User: The target is a DUF4160 domain-containing protein from Alphaproteobacteria: MPTVLTIRNIRVAIYTNDHPPPHVHALKGNQAEARFKLNCPEGPVELWDHEGFRLSELNEISAAITDHLGDICRKWREIHG

The starting minibinder is: MTLEEALKEIEALLEKYEGDGKKAIAAMKPVFKAAAKDAKEKGKGQDPDDPKTIAGLVTEANIILIMYLADPDKHAKRLLTLIRKIVALA

The predicted pose of the binder on its target:
């Protein structure tokens, strides 16, 4: 489960036993989880589903994924491609 | 672009794409983003999770713009409602 971003106590990761389309999981311990569709290579990043996060946290996570999208898409391809 | 200018354009876009919420939202997204600086200034210091504030309403609007949407006509109308509320508080 490679971590691609960390935002304070929020971890964004690519699950190695996952499936297309390209997406990442955002986790805050066992309290919150969200899935973001990447739409590689250029986005836009889309919020697929979420539970437990504040809306401001989801916006922050989306922005961070967008800022690193190229690297995250390359990592997805390395793992799943 | 100001929030007031963005509201006028978004009202026109919802009317233009009546019944096609996906196209409406796609067209509204760059307009709302063009007003982001004005929105940030007007919501400065407010709690971005308080739905009674400009900052909270902007937060909800941004979530709508990134959602994988099952009911885009409903969400396009909700986005207009949020922007009207933001302008009313400004």
């Amino acid at each position: 489960m490679p971590t691609v971003l960390t935002i304070r106590n929020i971890r964004v990761a690519i699950y190695t036993n996952d499936h297309p389309p390209p997406h990442v999981h955002a986790l805050k311990g066992n309290q919150a989880e969200a899935r973001f569709k990447l739409n590689c290579p250029e986005g836009p990043v889309e919020l697929w589903d979420h539970e437990g996060f504040r809306l401001s946290e989801l916006n922050e996570i989306s922005a961070a994924i967008t800022d690193h999208l190229g690297d995250i898409c390359r990592k997805w391809r390395e793992i799943h491609g | 672009m100001t929030l007031e200018e963005a509201l006028k354009e978004i009202e026109a876009l919802l009317e233009k794409y009546e019944g096609d919420g996906k196209k409406a939202i796609a067209a509204m997204k760059p307009v709302f983003k063009a007003a982001a600086k004005d929105a940030k200034e007007k919501g400065k210091g407010q709690d971005p999770d308080d739905p009674k504030t400009i900052a909270g309403l902007v937060t909800e609007a941004n979530i709508i713009l990134i959602m994988y949407l099952a009911d885009p006509d409903k969400h396009a109308k909700r986005l207009l409602t949020l922007i009207r509320k933001i302008v009313a508080l400004a």

Where does it sit?

Reply: The site spans a target helix bearing L55, S56, L58, N59 and S62, the adjoining loop residue R54, and a strand bearing E46, L47, W48 and H50. All structures and outcomes here are computed predictions, with no binding measurements behind them.

User: Binder T59 rests on target L55 and S56, and binder I66 on target L47, both from the binder's third helix. Does T59A with I66V bind more poorly than our starting baseline, as my colleague thinks?

Reply: Yes, predicted binding is weaker. Both positions keep their backbone hydrogen bonds, to target N59 and L47 respectively, but lose their packing, and binder I63 leaves target L55. The combined loss of contact probably accounts for it.

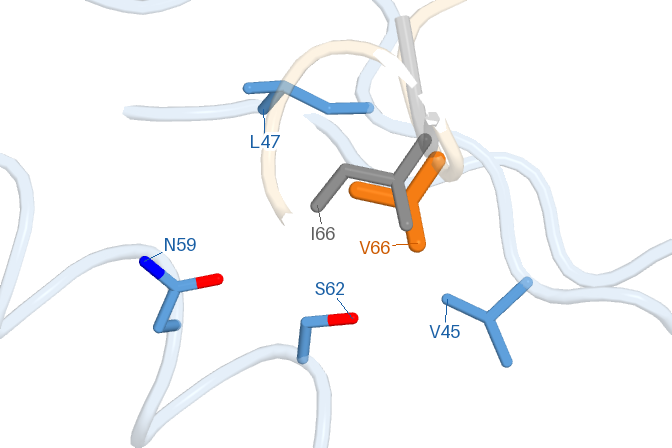
I66V near target L47, N59 and S62, with the old side chain gray, the new one orange and target residues blue. Only one of the repeated predictions is pictured each time, with dashes for its possible hydrogen bonds; the text goes by what most predictions agree on, which may be fewer bonds.

User: Binder D49, in a loop, forms a salt bridge with target R54 and hydrogen-bonds to target S56. What does D49E, together with T59I, do to affinity?

Reply: It lowers predicted affinity, and the mutant has no reliable placement. Either larger side chain might fit poorly.

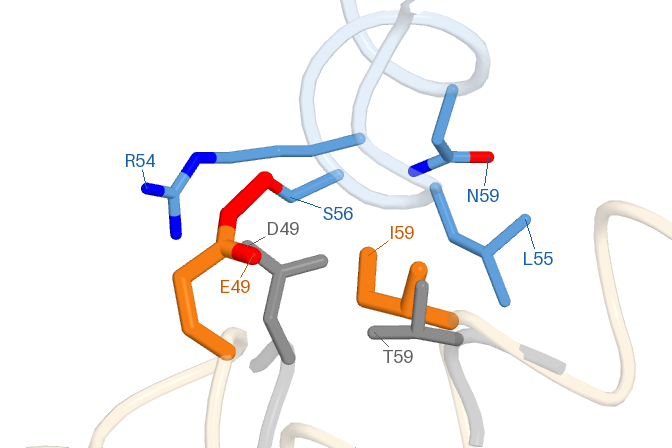
T59I and D49E beside target R54, L55, S56 and N59.

User: If we introduced I66K, replacing the isoleucine against target L47, should we expect improvement?

Reply: No, expect a decline. The binding geometry becomes uncertain, plausibly because a charged lysine is a poor partner for leucine.

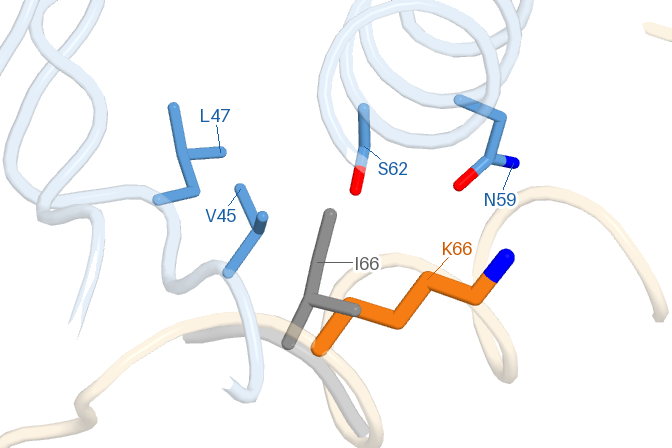
I66K laid onto the earlier pose, near target V45, L47, N59 and S62.

User: Would T59D with I66Q, at the contacts with target L55, S56 and L47, compromise the hold?

Reply: Yes, the predicted hold is far weaker. No convincing complex emerges. Putting a charge and a polar amide beside leucines may cost hydration without repaying it.

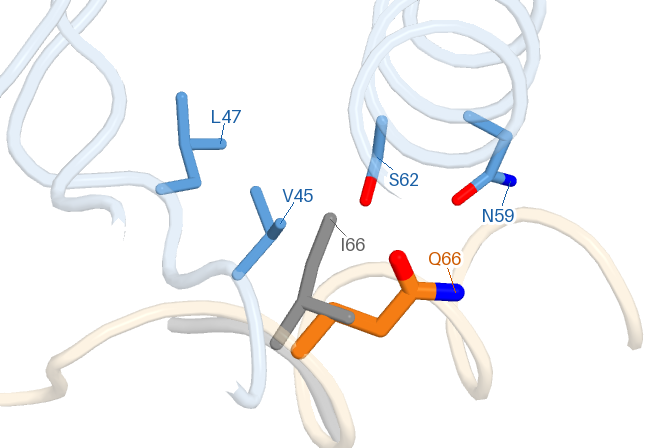
I66Q laid onto the earlier pose, near target L47 and S62.

User: Binder I63 nestles against target L55, L58 and N59, while binder E60 and N62 only graze that helix. Is my colleague right that E60Y, N62Q and I63E together weaken binding?

Reply: Yes, greatly, in the prediction. The mutant finds no dependable position. A carboxylate among leucines is my main suspect, though the three changes are not separated.

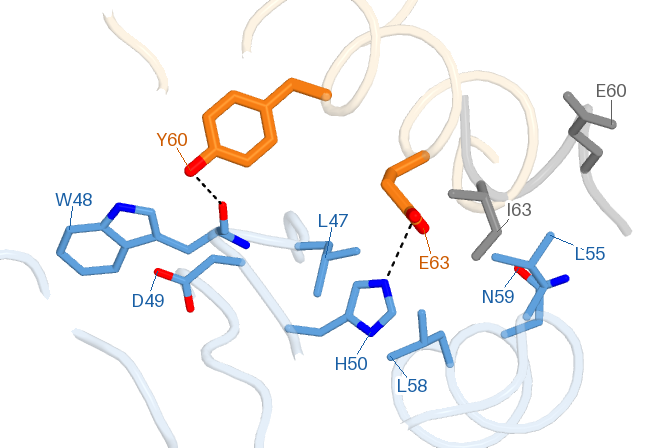
I63E and E60Y with target L47, L55, L58 and N59.

User: Binder K29, in the second helix, just brushes target P44, as binder N62 does target N59. What do K29R and N62R do to affinity?

Reply: Modelled affinity falls. Binder R62 now lies against target N59, and binder R29 remains peripheral, so the contacts do not explain the decline.

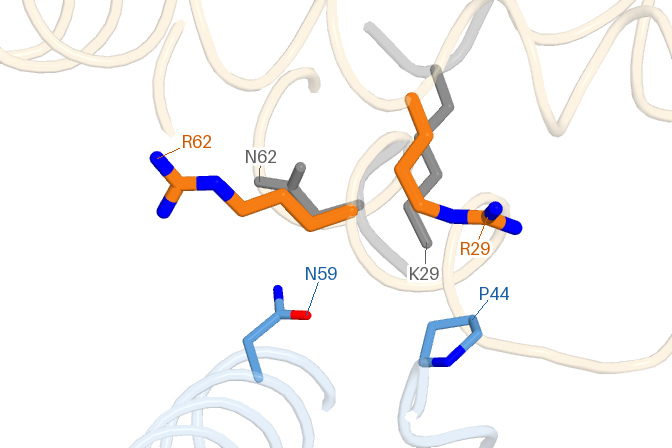
N62R and K29R with target P44 and N59.

User: Should we expect improvement from K29R, D49E and E60D? They alter the salt bridge to target R54 and light contacts with target P44 and L55.

Reply: No, expect a steep decline, with no trustworthy pose. Every charge is conserved, which suggests that side-chain length or shape matters.

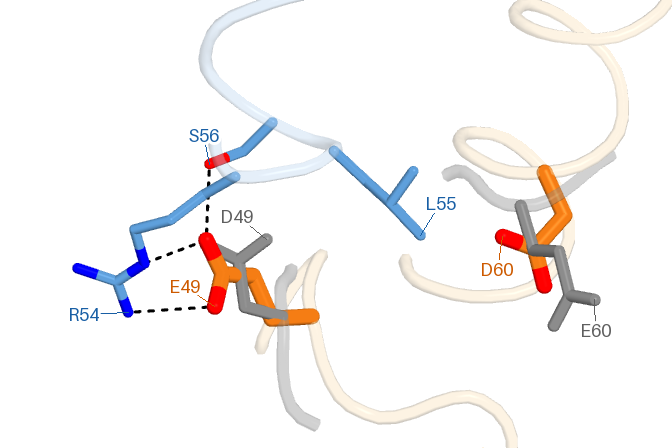
D49E and E60D near target R54, L55 and S56.

User: Would D49E alone, at the contact with target R54 and S56, compromise the hold?

Reply: Yes, the predicted loss is large. This single change leaves the docking unresolved. Glutamate's extra methylene probably carries the carboxylate beyond its hydrogen-bonding position, which could also contribute to the earlier D49E results.

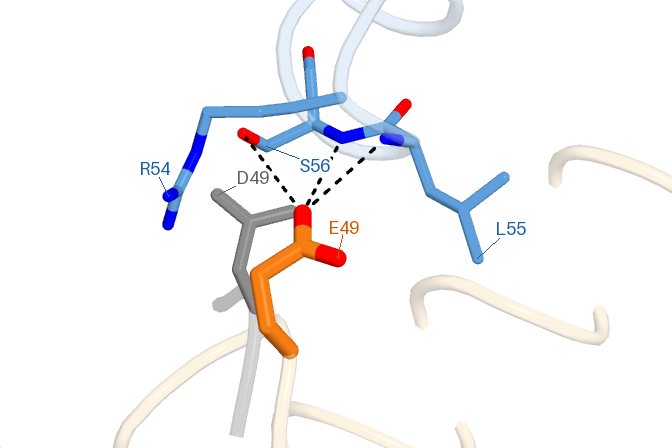
D49E beside target R54, L55 and S56.

User: T59L, I63M and I66M replace the row of binder residues lying along the target helix and target L47. My colleague expects poorer binding. Do you agree?

Reply: Yes, computed binding is much poorer, and the mutant cannot be placed with confidence. All three new side chains are nonpolar, so shape seems a likelier problem than polarity. One or more may be too long for the space.

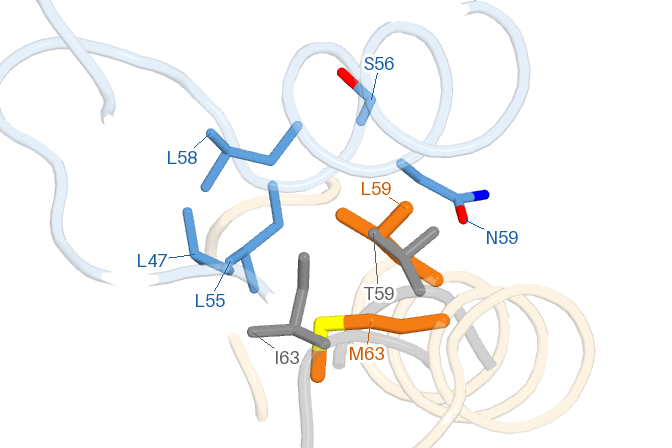
T59L and I63M near target L47, L55, S56, L58 and N59.

User: I63V trims the side chain touching target L55, L58 and N59. What does it do to affinity?

Reply: It raises predicted affinity greatly, and this mutant becomes the baseline. Valine keeps target L55, gives up the other packing and makes a backbone hydrogen bond to target N59. Binder E60 now settles against target L55. A smaller nonpolar side chain may let the helices seat better.

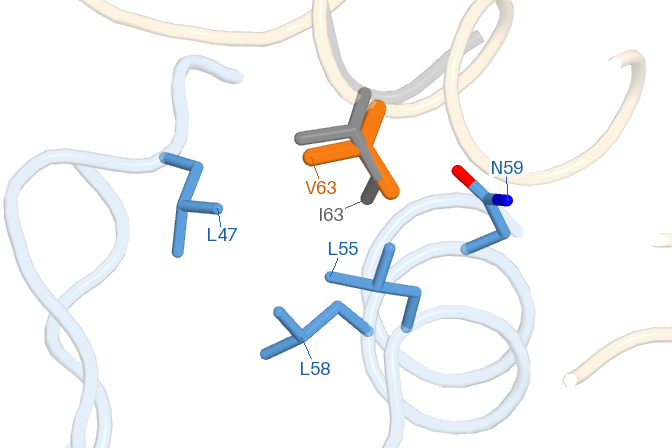
I63V with target L47, L55, L58 and N59.

User: If we introduced V63T and I66Y, replacing the residues against target L55 and L47, should we expect to improve on that baseline?

Reply: No, expect a large decline, with no clear arrangement of the two proteins. Threonine is about valine's size but brings a hydroxyl toward a leucine, while tyrosine's ring may crowd the target strand. Either could be responsible.

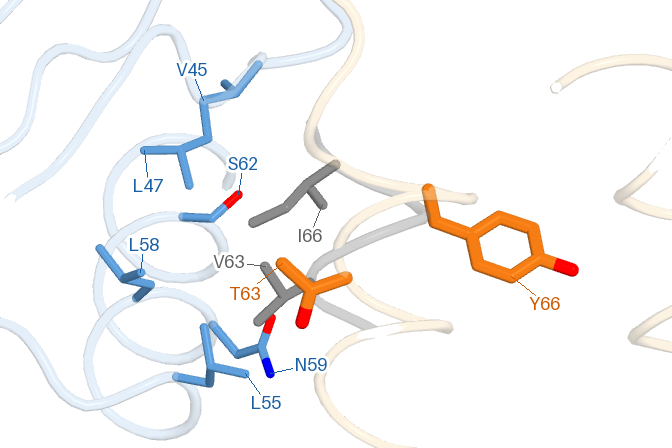
I66Y and V63T near target L47, L55, L58, N59 and S62.

User: Binder Y68, in the loop after the third helix, lies against target W48 and pairs its backbone with target L47. Would Y68M, with V63E at the target L55 contact, compromise the hold?

Reply: Yes, the modelled hold is far weaker, and the pose is unreliable. This is the second mutant with glutamate at binder position 63 to fare badly, consistent with a penalty for burying charge there. Losing the aromatic ring may also contribute.

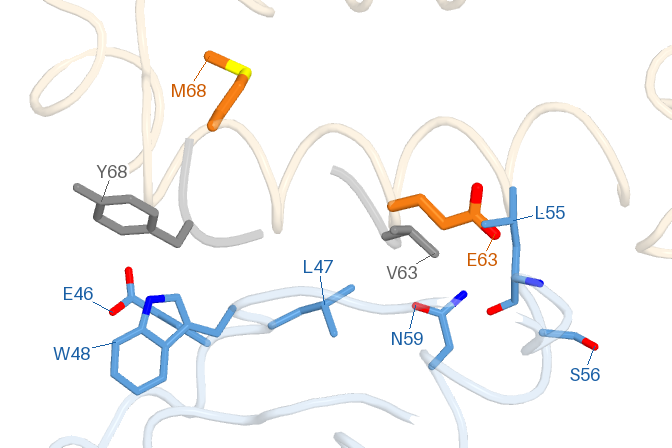
V63E and Y68M laid onto the earlier pose, near target L47, W48, L55 and N59.

User: V63I restores the original residue against target L55, and I66T alters the one against target L47. Is my colleague right that this pair binds more poorly than the baseline?

Reply: Yes, it is predicted to bind far more poorly, and in a different pose. Binder I63 meets target H50, L55 and L58, while binder T66 only skims target L55, losing both the packing and the backbone bond with target L47. Undoing the valine and making position 66 polar probably both count.

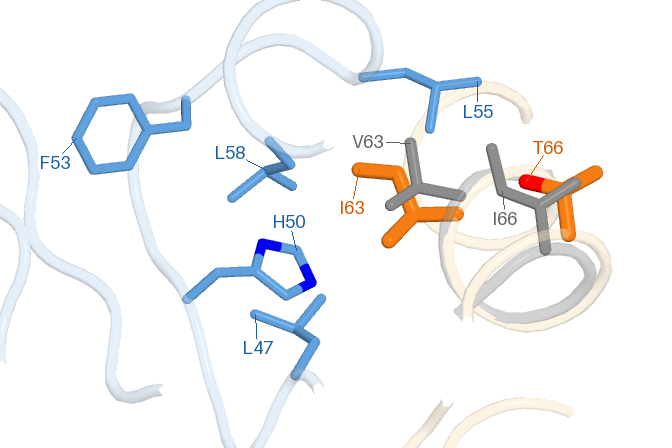
V63I and I66T near target L47, H50, L55 and L58, with the old binder laid onto the new pose.

User: Binder E15, in the first helix, has no lasting target contact, binder T59 rests on target L55 and S56, and binder I66 on target L47. What do E15K, T59S and I66M do to affinity?

Reply: They raise predicted affinity, and all three join the baseline. Binder M66 keeps both interactions with target L47 and also reaches target L58, N59 and S62. Binder S59 retains only its backbone bond to target N59, and binder K15 stays out of contact. Binder V63 trades its hydrogen bond for packing against target L58.

Methionine's flexible reach is a plausible reason, though no mutant isolates it. I66M also appears in the poor mutant with T59L and I63M, so its value may depend on having small neighbours.

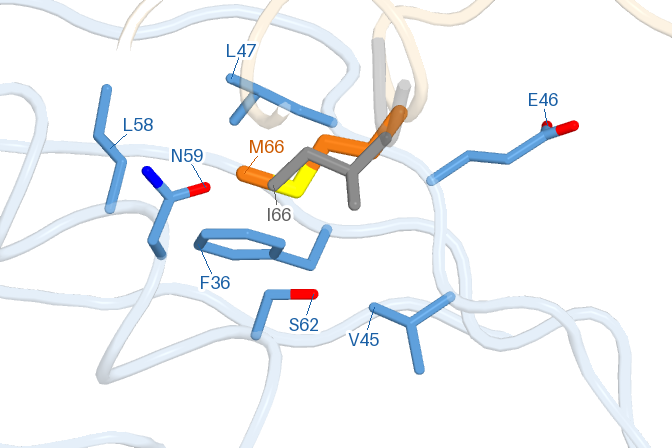
I66M among target L47, L58, N59 and S62.

User: Binder K52 sits in a loop without any persistent contact with the target. Should we expect K52T to improve the binder?

Reply: No, expect a decline. Threonine makes no regular contact either, but binder M66 loses touch with target L58 and N59. The effect may be indirect, and the contacts offer no clear explanation.

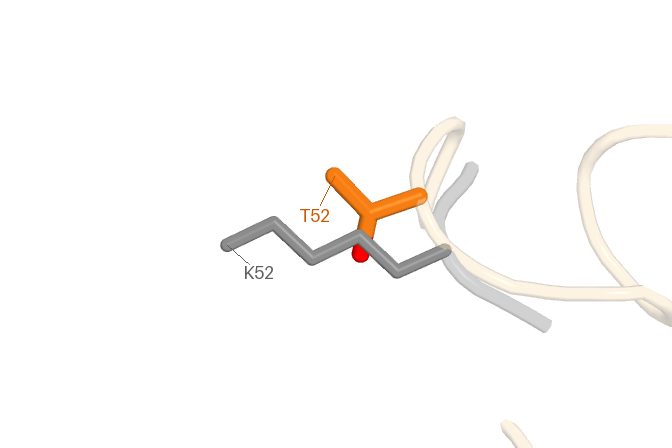
K52T, with no target residue close enough to be drawn.

User: In the baseline, binder Y68 lies against target E46 and W48, hydrogen-bonds to target K37 and pairs its backbone with target L47. Binder L69 has no consistent target partner. Would Y68P with L69N compromise the hold?

Reply: Unlikely; the predicted hold tightens, and both changes are carried forward. Binder P68 keeps only the contact with target E46, which binder N69 lightly brushes. Binder M66 again loses target L58 and N59, so that loss alone is unlikely to explain the K52T result. Nor do the contacts explain this gain. Proline might stiffen the loop, or asparagine might suit its position better than leucine.

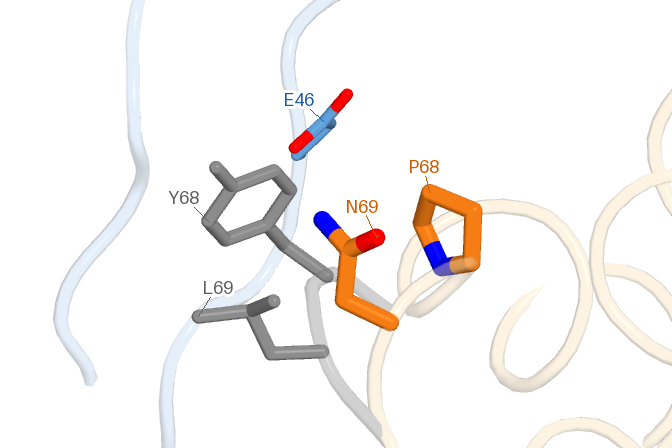
Y68P and L69N beside target E46, with the old binder laid onto the new pose.

User: Which design is best overall?

Reply: That last mutant, which carries E15K, T59S, I63V, I66M, Y68P and L69N. It is predicted to bind far better than the start, with a confidently modelled interface. Its sequence is: MTLEEALKEIEALLKKYEGDGKKAIAAMKPVFKAAAKDAKEKGKGQDPDDPKTIAGLVSEANVILMMPNADPDKHAKRLLTLIRKIVALA

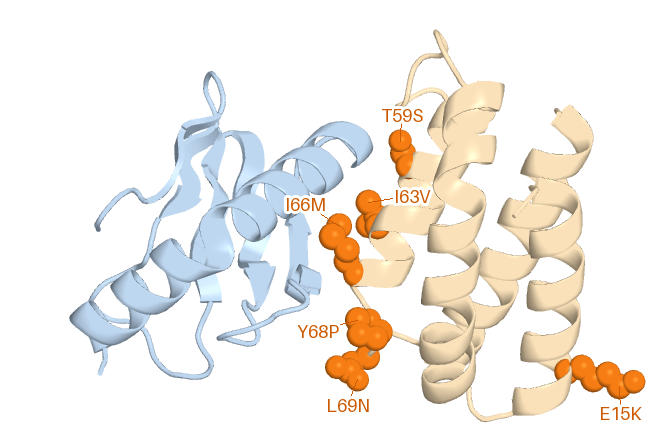
The whole final complex, with the target pale blue, the binder pale orange and the side chains that differ from the start as orange spheres.

User: What does this target want from a binder?

Reply: The predictions favor a short acidic anchor beside a closely fitted nonpolar patch. The anchor is binder D49, which lies against target R54 and hydrogen-bonds to target S56 and the backbone of target L55 and S56. Binder P48 sits alongside it on target S56.

Along the binder's third helix, they favor a small serine or threonine at 59, valine at 63 against target L55 and L58, and a longer nonpolar residue at 66. Methionine serves there in the best design, touching target L47 and S62 while its backbone pairs with the target strand. In the following loop, binder M67 covers target L47 and H50, and binder P68 meets target E46.

The predictions argue most directly against glutamate at binder position 49, isoleucine in place of valine at 63, lysine at 66 and threonine at 52. Mutants with several changes also suggest avoiding bulky or charged residues at 59, polar or long ones at 63, and small, polar or aromatic ones at 66.